# Binder edits against a Clostridia nucleotidyltransferase domain-containing protein

The target is the nucleotidyltransferase domain-containing protein from Clostridia.

Target sequence: MAVTSLQEIRKTINSICQDDRINRIVLFGSYARGSEDDHSDIDLFIDSDRQITGFDYFELKACFEDALGCEIDLVSDVDLIPYSRIENEIRTTGVTVYER

Starting binder sequence: SDEEVEELIEEIERPPTDPAERKRVRRKALRVLREIARKLRDEELDEEELELYAELIAKYKEHLPDRSRSLRKMLRFLEEALAAAREELRRAR

The two are predicted to dock like this:
Amino acid sequence: MAVTSLQEIRKTINSICQDDRINRIVLFGSYARGSEDDHSDIDLFIDSDRQITGFDYFELKACFEDALGCEIDLVSDVDLIPYSRIENEIRTTGVTVYER
Amino acid sequence: SDEEVEELIEEIERPPTDPAERKRVRRKALRVLREIARKLRDEELDEEELELYAELIAKYKEHLPDRSRSLRKMLRFLEEALAAAREELRRAR
Repeated sequence: MAVTSLQEIRKTINSICQDDRINRIVLFGSYARGSEDDHSDIDLFIDSDRQITGFDYFELKACFEDALGCEIDLVSDVDLIPYSRIENEIRTTGVTVYER
Repeated sequence: SDEEVEELIEEIERPPTDPAERKRVRRKALRVLREIARKLRDEELDEEELELYAELIAKYKEHLPDRSRSLRKMLRFLEEALAAAREELRRAR
């Protein structure tokens, strides 16, 4: 589709990320593992000290989707469950694509 | 437009069989959801629009064609925001 590589994702995110509340963005899932296919979603985690909620969260998701040209699954630190499978995946295999 | 949203509700209830058309309907739905969010944030919706959009959100949740965690969260958020906006308008009248 529109975005197919880790390097393109990193470049795009860095070019559009303007929100000072974001500490870092971590790519995880199939794109981080290098096992993605044409049907894989782009999975992103946002660390913002729990500051990005509600309409701000929705706007950020839409902004990234517009820039990447495809849907993403955006996980916020607000919704991350301690010791969950997703938390472990982000920590162990995630690739930081943006850091303040 | 109101006509676009009404058409979308029907397409969600009775999805096309063609995969390309289903993808088009999904893209249309996501664009409309973004517009609803913007209008709610800017308080640009009248009572008729609020009712129409509440129907759309309810139908999309009922037929939820997507497994995305973030989409489910956004639909719940929008549903709650629409309900609050409708109540506020009722009281102001």

Nothing described here was made or tested in a laboratory: the structures, like the effects on binding, are computed predictions.

## H63->N + S68->P

The first step paired H63->N in binder helix 3 with S68->P in the loop just before helix 4. Predicted binding was weaker, so the starting design remained the reference. H63 had no lasting contact with the target, and S68 only brushed target D73. The edited complex was not predicted confidently enough to read new contacts, and the old ones were too slight to explain the loss. Because the edits came together, neither can be blamed alone.

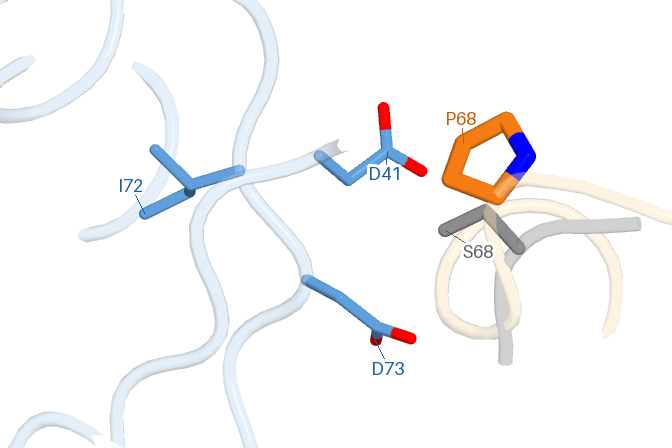
Close-up of S68->P, with the old side chain in gray, the new one in orange and target residues D41, I72 and D73 in blue. Throughout, dashed lines are the polar contacts of just the one model drawn; some don't hold up in repeat predictions, and the text doesn't count them.

## L33->R + S68->P

L33->R in helix 2 was joined with S68->P in the loop. The pair was inferior by the score, and the reference did not change. L33 had touched target F58 lightly; R33 instead formed a salt bridge with target E71, while P68 packed against E71 and D73. Elsewhere, binder R26 lost its salt bridge with E71 and R41 lost its own with target D56. The new charge pairing may therefore have replaced existing attraction rather than adding to it.

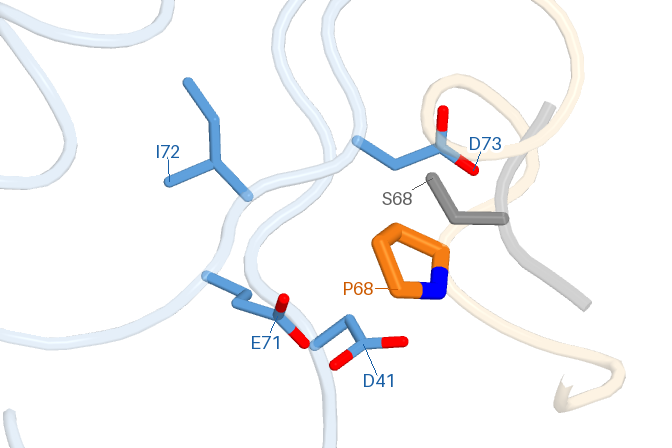
Close-up of S68->P, with target residues D41, E71, I72 and D73.

## R26->Y + L30->H

Two helix 2 positions facing target E71 were edited together: R26->Y and L30->H. The double edit was predicted to diminish binding, leaving the starting design as the reference. R26 had packed against E71 and paired with its charge, and L30 had lain against the same residue. No reliable contacts could be read for Y26 or H30. Tyrosine lacks arginine's positive charge, so a lost attraction to acidic E71 is a plausible part of the result, though the two edits cannot be separated.

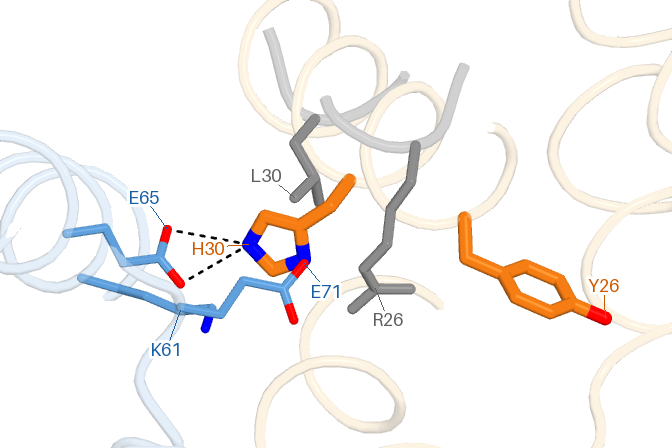
Close-up of L30->H and R26->Y, with target residues K61, E65 and E71.

## A81->M

A81->M enlarged a side chain in helix 4. Predicted binding was weaker, and the reference stayed as it was. A81 had made only light contact with target F55. Methionine is larger and also hydrophobic, which might seem suited to an aromatic neighbor, but the variant's placement was uncertain. Crowding is possible; the contacts do not establish it.

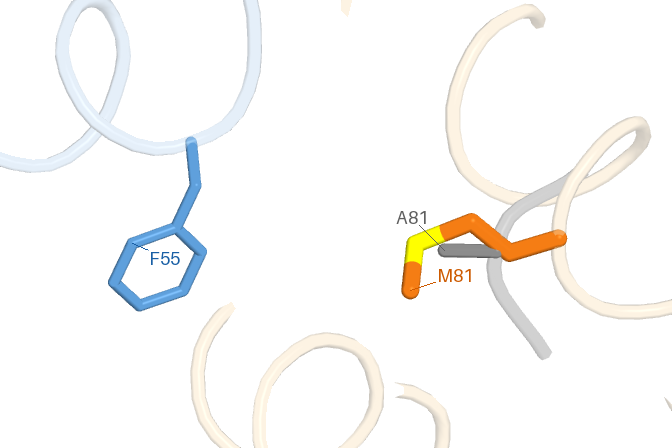
Close-up of A81->M, with target residue F55.

## L33->R + R41->K

Here L33->R and R41->K were made together in helix 2. The pair was inferior by a wide margin in the score, so the starting design was kept as the reference. L33 had touched F58 slightly, whereas R41 had packed against F55 and formed a salt bridge with D56, all on the target. The new model gave no dependable contacts for either residue. Lysine keeps the positive charge at position 41, so loss of charge there cannot be the explanation, and the cause remains open.

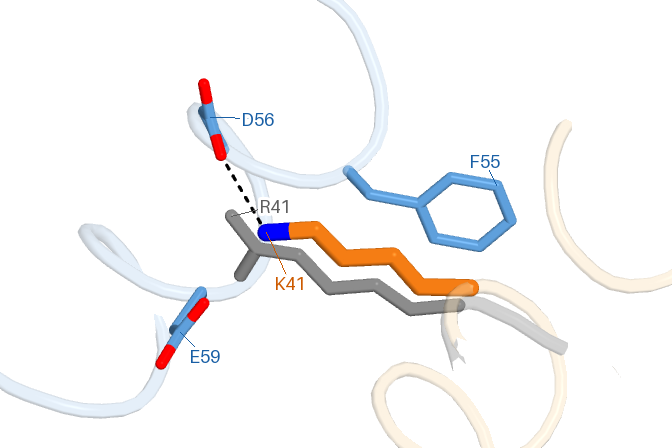
Close-up of R41->K, with target residues F55, D56 and E59.

## L40->V + L78->V

This step shortened two leucines, with L40->V in helix 2 and L78->V in helix 4. It was predicted to diminish binding, and the reference was unchanged. L40 had packed against target F55, while L78 had no steady target contact. Valine is still hydrophobic but smaller, so reduced coverage of F55 may have contributed. The edited interface was not confidently modelled, and the share belonging to each edit is unknown.

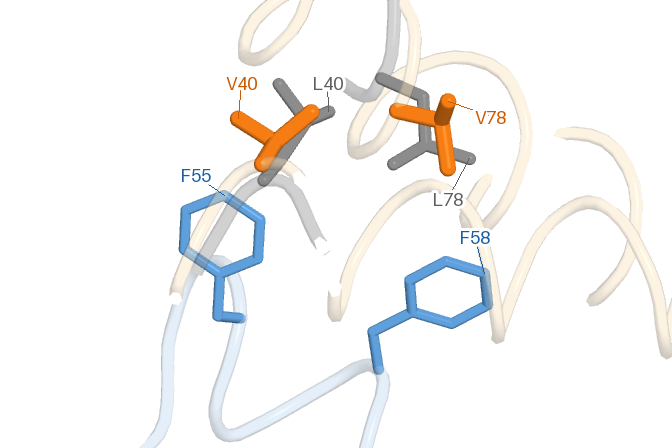
Close-up of L40->V and L78->V laid onto the earlier design's pose, with target residues F55 and F58.

## S68->A

S68->A was a single edit in the loop before helix 4. Predicted binding was much weaker, and the starting design stayed the reference. Serine had made only marginal contact with target D73, and no trustworthy contact was seen for alanine. The edit removes a small polar group beside an acidic residue, but so light a contact does not account for so large a drop.

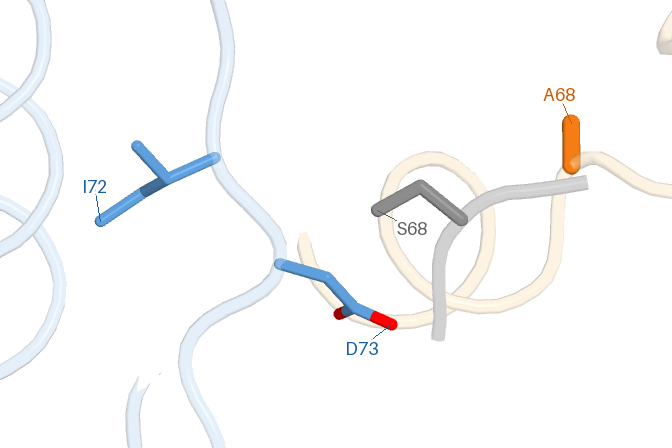
Close-up of S68->A laid onto the earlier design's pose, with target residues I72 and D73.

## R38->Q + R41->E

Two helix 2 arginines were replaced, through R38->Q and R41->E. The score placed the result far below the reference, which was retained. R38 had lightly touched target E59; R41 had packed against F55 and paired with D56. Glutamine is uncharged and glutamate is negative, so the likely reason is lost attraction to this acidic patch, with repulsion added at position 41. The variant's own contacts could not be read with confidence.

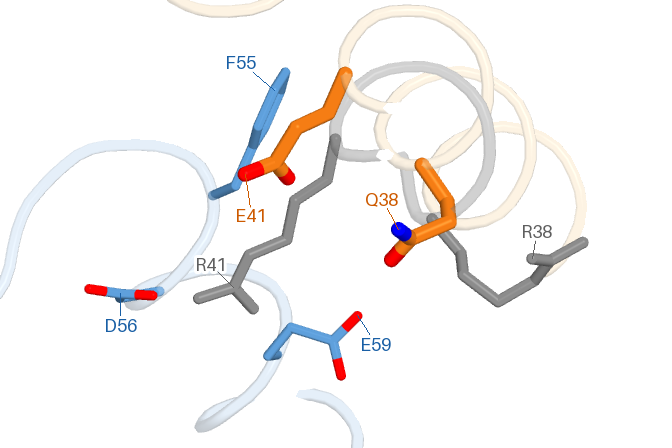
Close-up of R41->E and R38->Q, with target residues F55, D56 and E59.

## L30->R

L30->R placed a positive charge in helix 2. Predicted binding was essentially unchanged, and the edit was not carried forward. L30 had packed against target E71; R30 kept that packing and formed salt bridges with both E65 and E71. Meanwhile, neighboring R26 lost its packing on E71. The gain in charge pairing may have been offset by that loss.

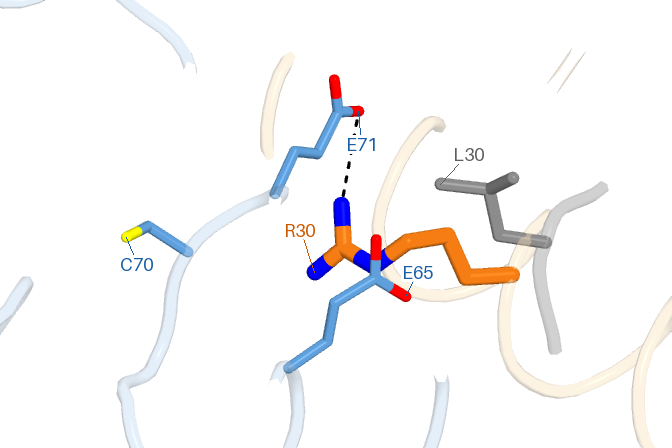
Close-up of L30->R, with target residues E65, C70 and E71.

## K73->R

K73->R exchanged one positively charged side chain for another in helix 4. The edit was inferior by the score, and the reference stood. K73 had packed against target Y57 and D79 and formed a salt bridge with D79. Arginine has the same charge but a bulkier end group, so its fit may be poorer here. The uncertain pose leaves that as a tentative reading.

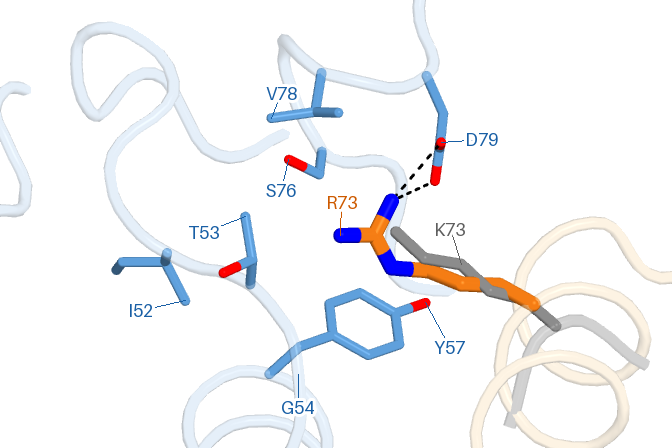
Close-up of K73->R, with target residues I52, T53, G54, Y57, S76, V78 and D79.

## A37->Y + R69->H

A37->Y in helix 2 was combined with R69->H in helix 4. Predicted binding fell sharply, so the starting design remained the reference. A37 had packed against target F55 and F58. R69 had paired with D43 and D73 and packed against D73 and I86. Tyrosine adds considerable bulk, and histidine usually carries less positive charge than arginine; either change could have hurt. With no confident new interface, the two effects cannot be divided.

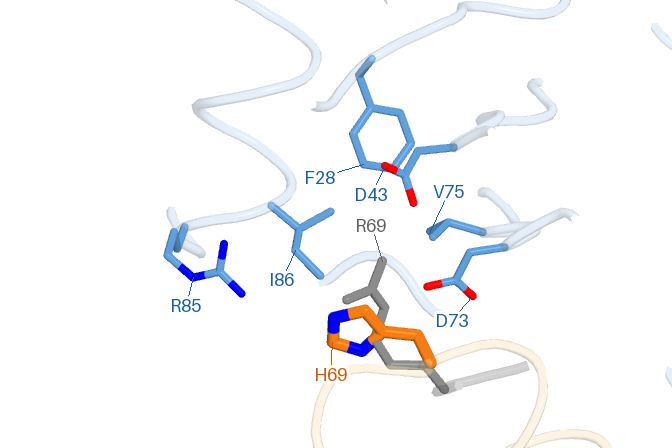
Close-up of R69->H, with target residues F28, D43, D73, V75, R85 and I86.

## R34->H + A81->N

R34->H in helix 2 was made with A81->N in helix 4. Predicted binding was stronger, and this design became the new reference. R34 had packed against target A62 and paired with D66; H34 packed against K61 and A62 and hydrogen-bonded to E65. N81 touched F55 as lightly as A81 had. Binder S70 also gained a hydrogen bond to the backbone of target L74, although R26 lost packing on E71 and R41 lost its salt bridge with D56. The new polar contacts may have outweighed those losses, but neither edit was tested alone.

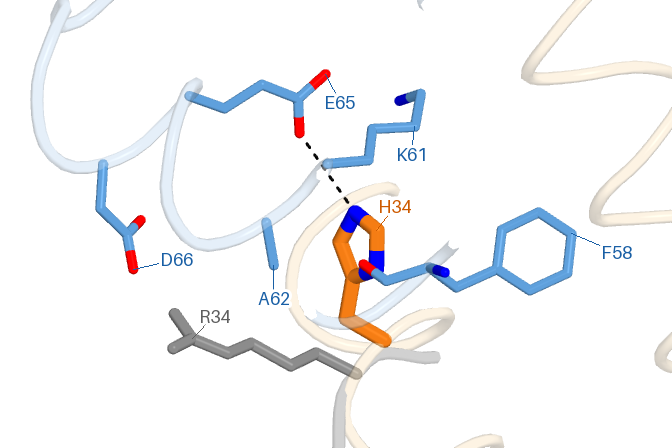
Close-up of R34->H, with target residues F58, K61, A62, E65 and D66.

## L71->T

L71->T introduced a polar side chain in helix 4. It was predicted to boost binding and was carried forward as the reference. L71 had merely grazed target E71, whereas T71 hydrogen-bonded to both K61 and E71. Neighboring S70 gained a hydrogen bond to K61 as well. As this was a single edit, the gain can be assigned to it: threonine's polarity appears to suit these charged neighbors better than leucine.

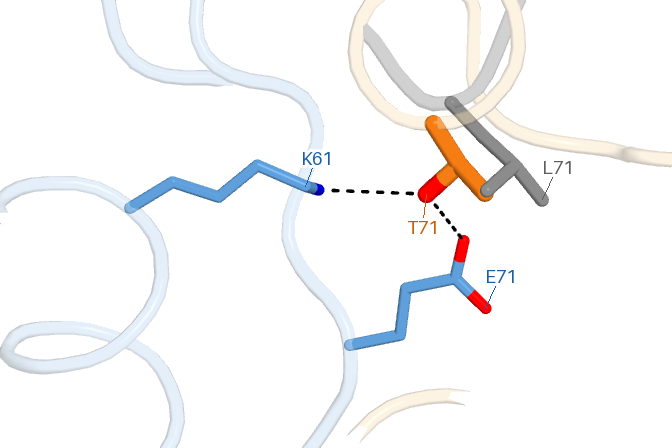
Close-up of L71->T, with target residues K61 and E71.

## A37->L + S68->P

A37->L in helix 2 was paired with S68->P in the loop. The combination was superior by a large margin in the score and became the new reference. A37 had packed against target F55; L37 reached F55, F58 and E59. P68 packed against D41, E71, I72 and D73, where S68 had made lighter contacts. R41 regained its salt bridge with D56, while R38 lost one with E59 and R69 lost one with D43. Greater hydrophobic contact is a likely contributor, but the gain belongs to the pair. S68->P had accompanied weaker predictions twice before, with different partners and in an earlier reference.

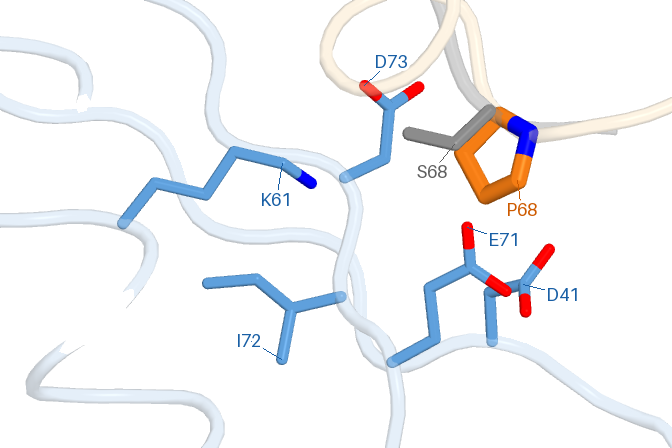
Close-up of S68->P, with target residues D41, K61, E71, I72 and D73.

## L30->F

L30->F put an aromatic ring in helix 2. Predicted binding was far weaker, and the reference was kept. L30 had packed against target E65 and E71; F30 retained only the E71 contact. Binder H34 also lost its packing on E65 and its hydrogen bonds to E65 and D66, gaining one to E59. New salt bridges, R26 with E71 and R67 with D41, did not make up the difference. The larger ring may have disturbed the neighboring polar contacts.

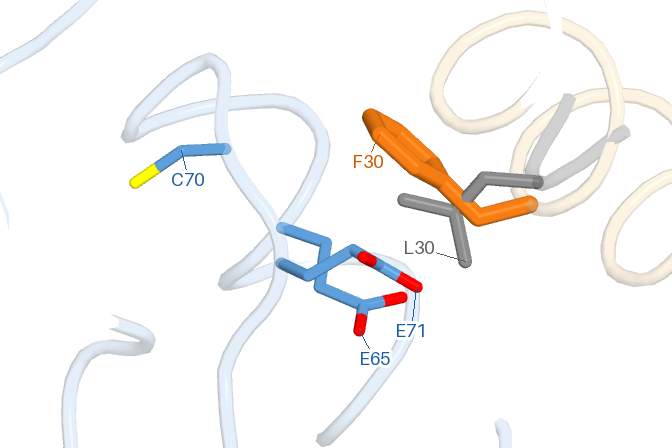
Close-up of L30->F, with target residues E65, C70 and E71.

## T71->V + M74->S

Two helix 4 positions were changed, T71->V and M74->S. The pair was much inferior by the score, so the reference held. T71 had hydrogen-bonded to target K61 and E71, while M74 had packed against F58 and K61. Valine's side chain cannot hydrogen-bond, and serine is smaller and more polar than methionine. Both losses plausibly mattered, but no confident pose shows which mattered more.

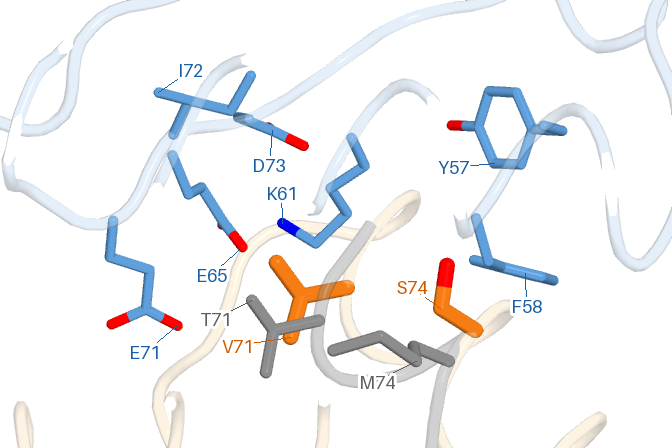
Close-up of T71->V and M74->S laid onto the earlier design's pose, with target residues Y57, F58, K61, E65, E71, I72 and D73.

## R27->L + R41->K

R27->L and R41->K were made together in helix 2. The score was about level with the reference, and neither edit was carried forward. R27 had only skimmed target G69, and L27 touched G69 and C70 just as lightly. K41 kept the packing on F55 and E59 and the salt bridge with E59, but lost the one with D56. Retaining a positive charge may explain why the change was tolerated in this pairing.

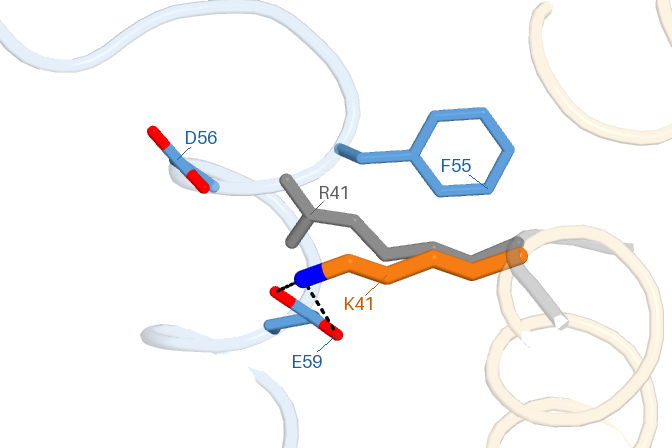
Close-up of R41->K, with target residues F55, D56 and E59.

## R41->K + R67->A

R41->K in helix 2 was tried with R67->A in the loop. Predicted binding was weaker, leaving the reference in place. K41 again kept F55 and E59 but lost the D56 salt bridge. R67 had formed a salt bridge with target E71, and A67 made no steady target contact. Since R41->K was tolerated beside R27->L, the lost charge at position 67 is the likelier cause, though R67->A was not tested alone.

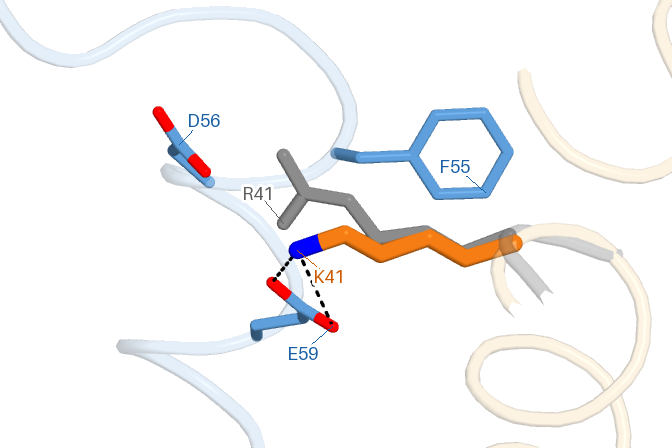
Close-up of R41->K, with target residues F55, D56 and E59.

## The final design

The overall best was the design reached with A37->L + S68->P, which also carries R34->H, A81->N and L71->T. Its predicted binding is far stronger than the starting design's, and its interface is confidently modelled.

Final binder sequence: SDEEVEELIEEIERPPTDPAERKRVRRKALRVLHEILRKLRDEELDEEELELYAELIAKYKEHLPDRPRSTRKMLRFLEENLAAAREELRRAR

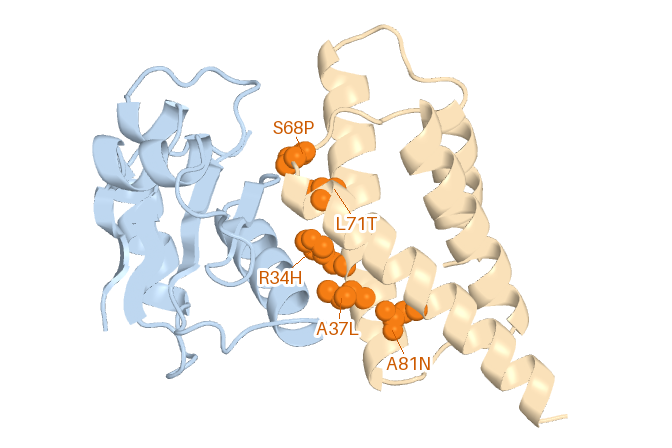
The whole final complex, with the target in pale blue, the binder in pale orange and the side chains that differ from the start as orange spheres.

## What this target wants from a binder

The predictions favor a hydrophobic group against target F55 and F58, supplied by binder L37, L40, M74 and F77. Leucine at position 37 is supported only alongside S68->P, and tyrosine there failed alongside R69->H. Shortening L40 or replacing M74 with serine accompanied weaker predictions, always with a second edit.

Around this group, the target's acidic residues favor positive or hydrogen-bonding partners. R41 serves D56 and E59; lysine there was tolerated in one pairing, while glutamate appeared in a much weaker one. R67 pairs with E71 and seems worth keeping. H34 reaches E65 and D66, though its benefit was never separated from A81->N. At position 73, lysine is favored over arginine beside D79, so matching charge alone is not enough.

Position 71 gives the clearest lesson: threonine, which can hydrogen-bond to K61 and E71, was favored over leucine in a single-edit test. Next to it, S70 contributes hydrogen bonds to K61 and D73 and was never edited. Position 30 accepted leucine or arginine about equally, but phenylalanine was strongly disfavored.

The loop at position 68 calls for caution. Alanine was poor in place of the original serine, while proline's outcome varied with its partners and the surrounding design. The predictions therefore favor proline in the final combination, not as a rule for every version of this binder.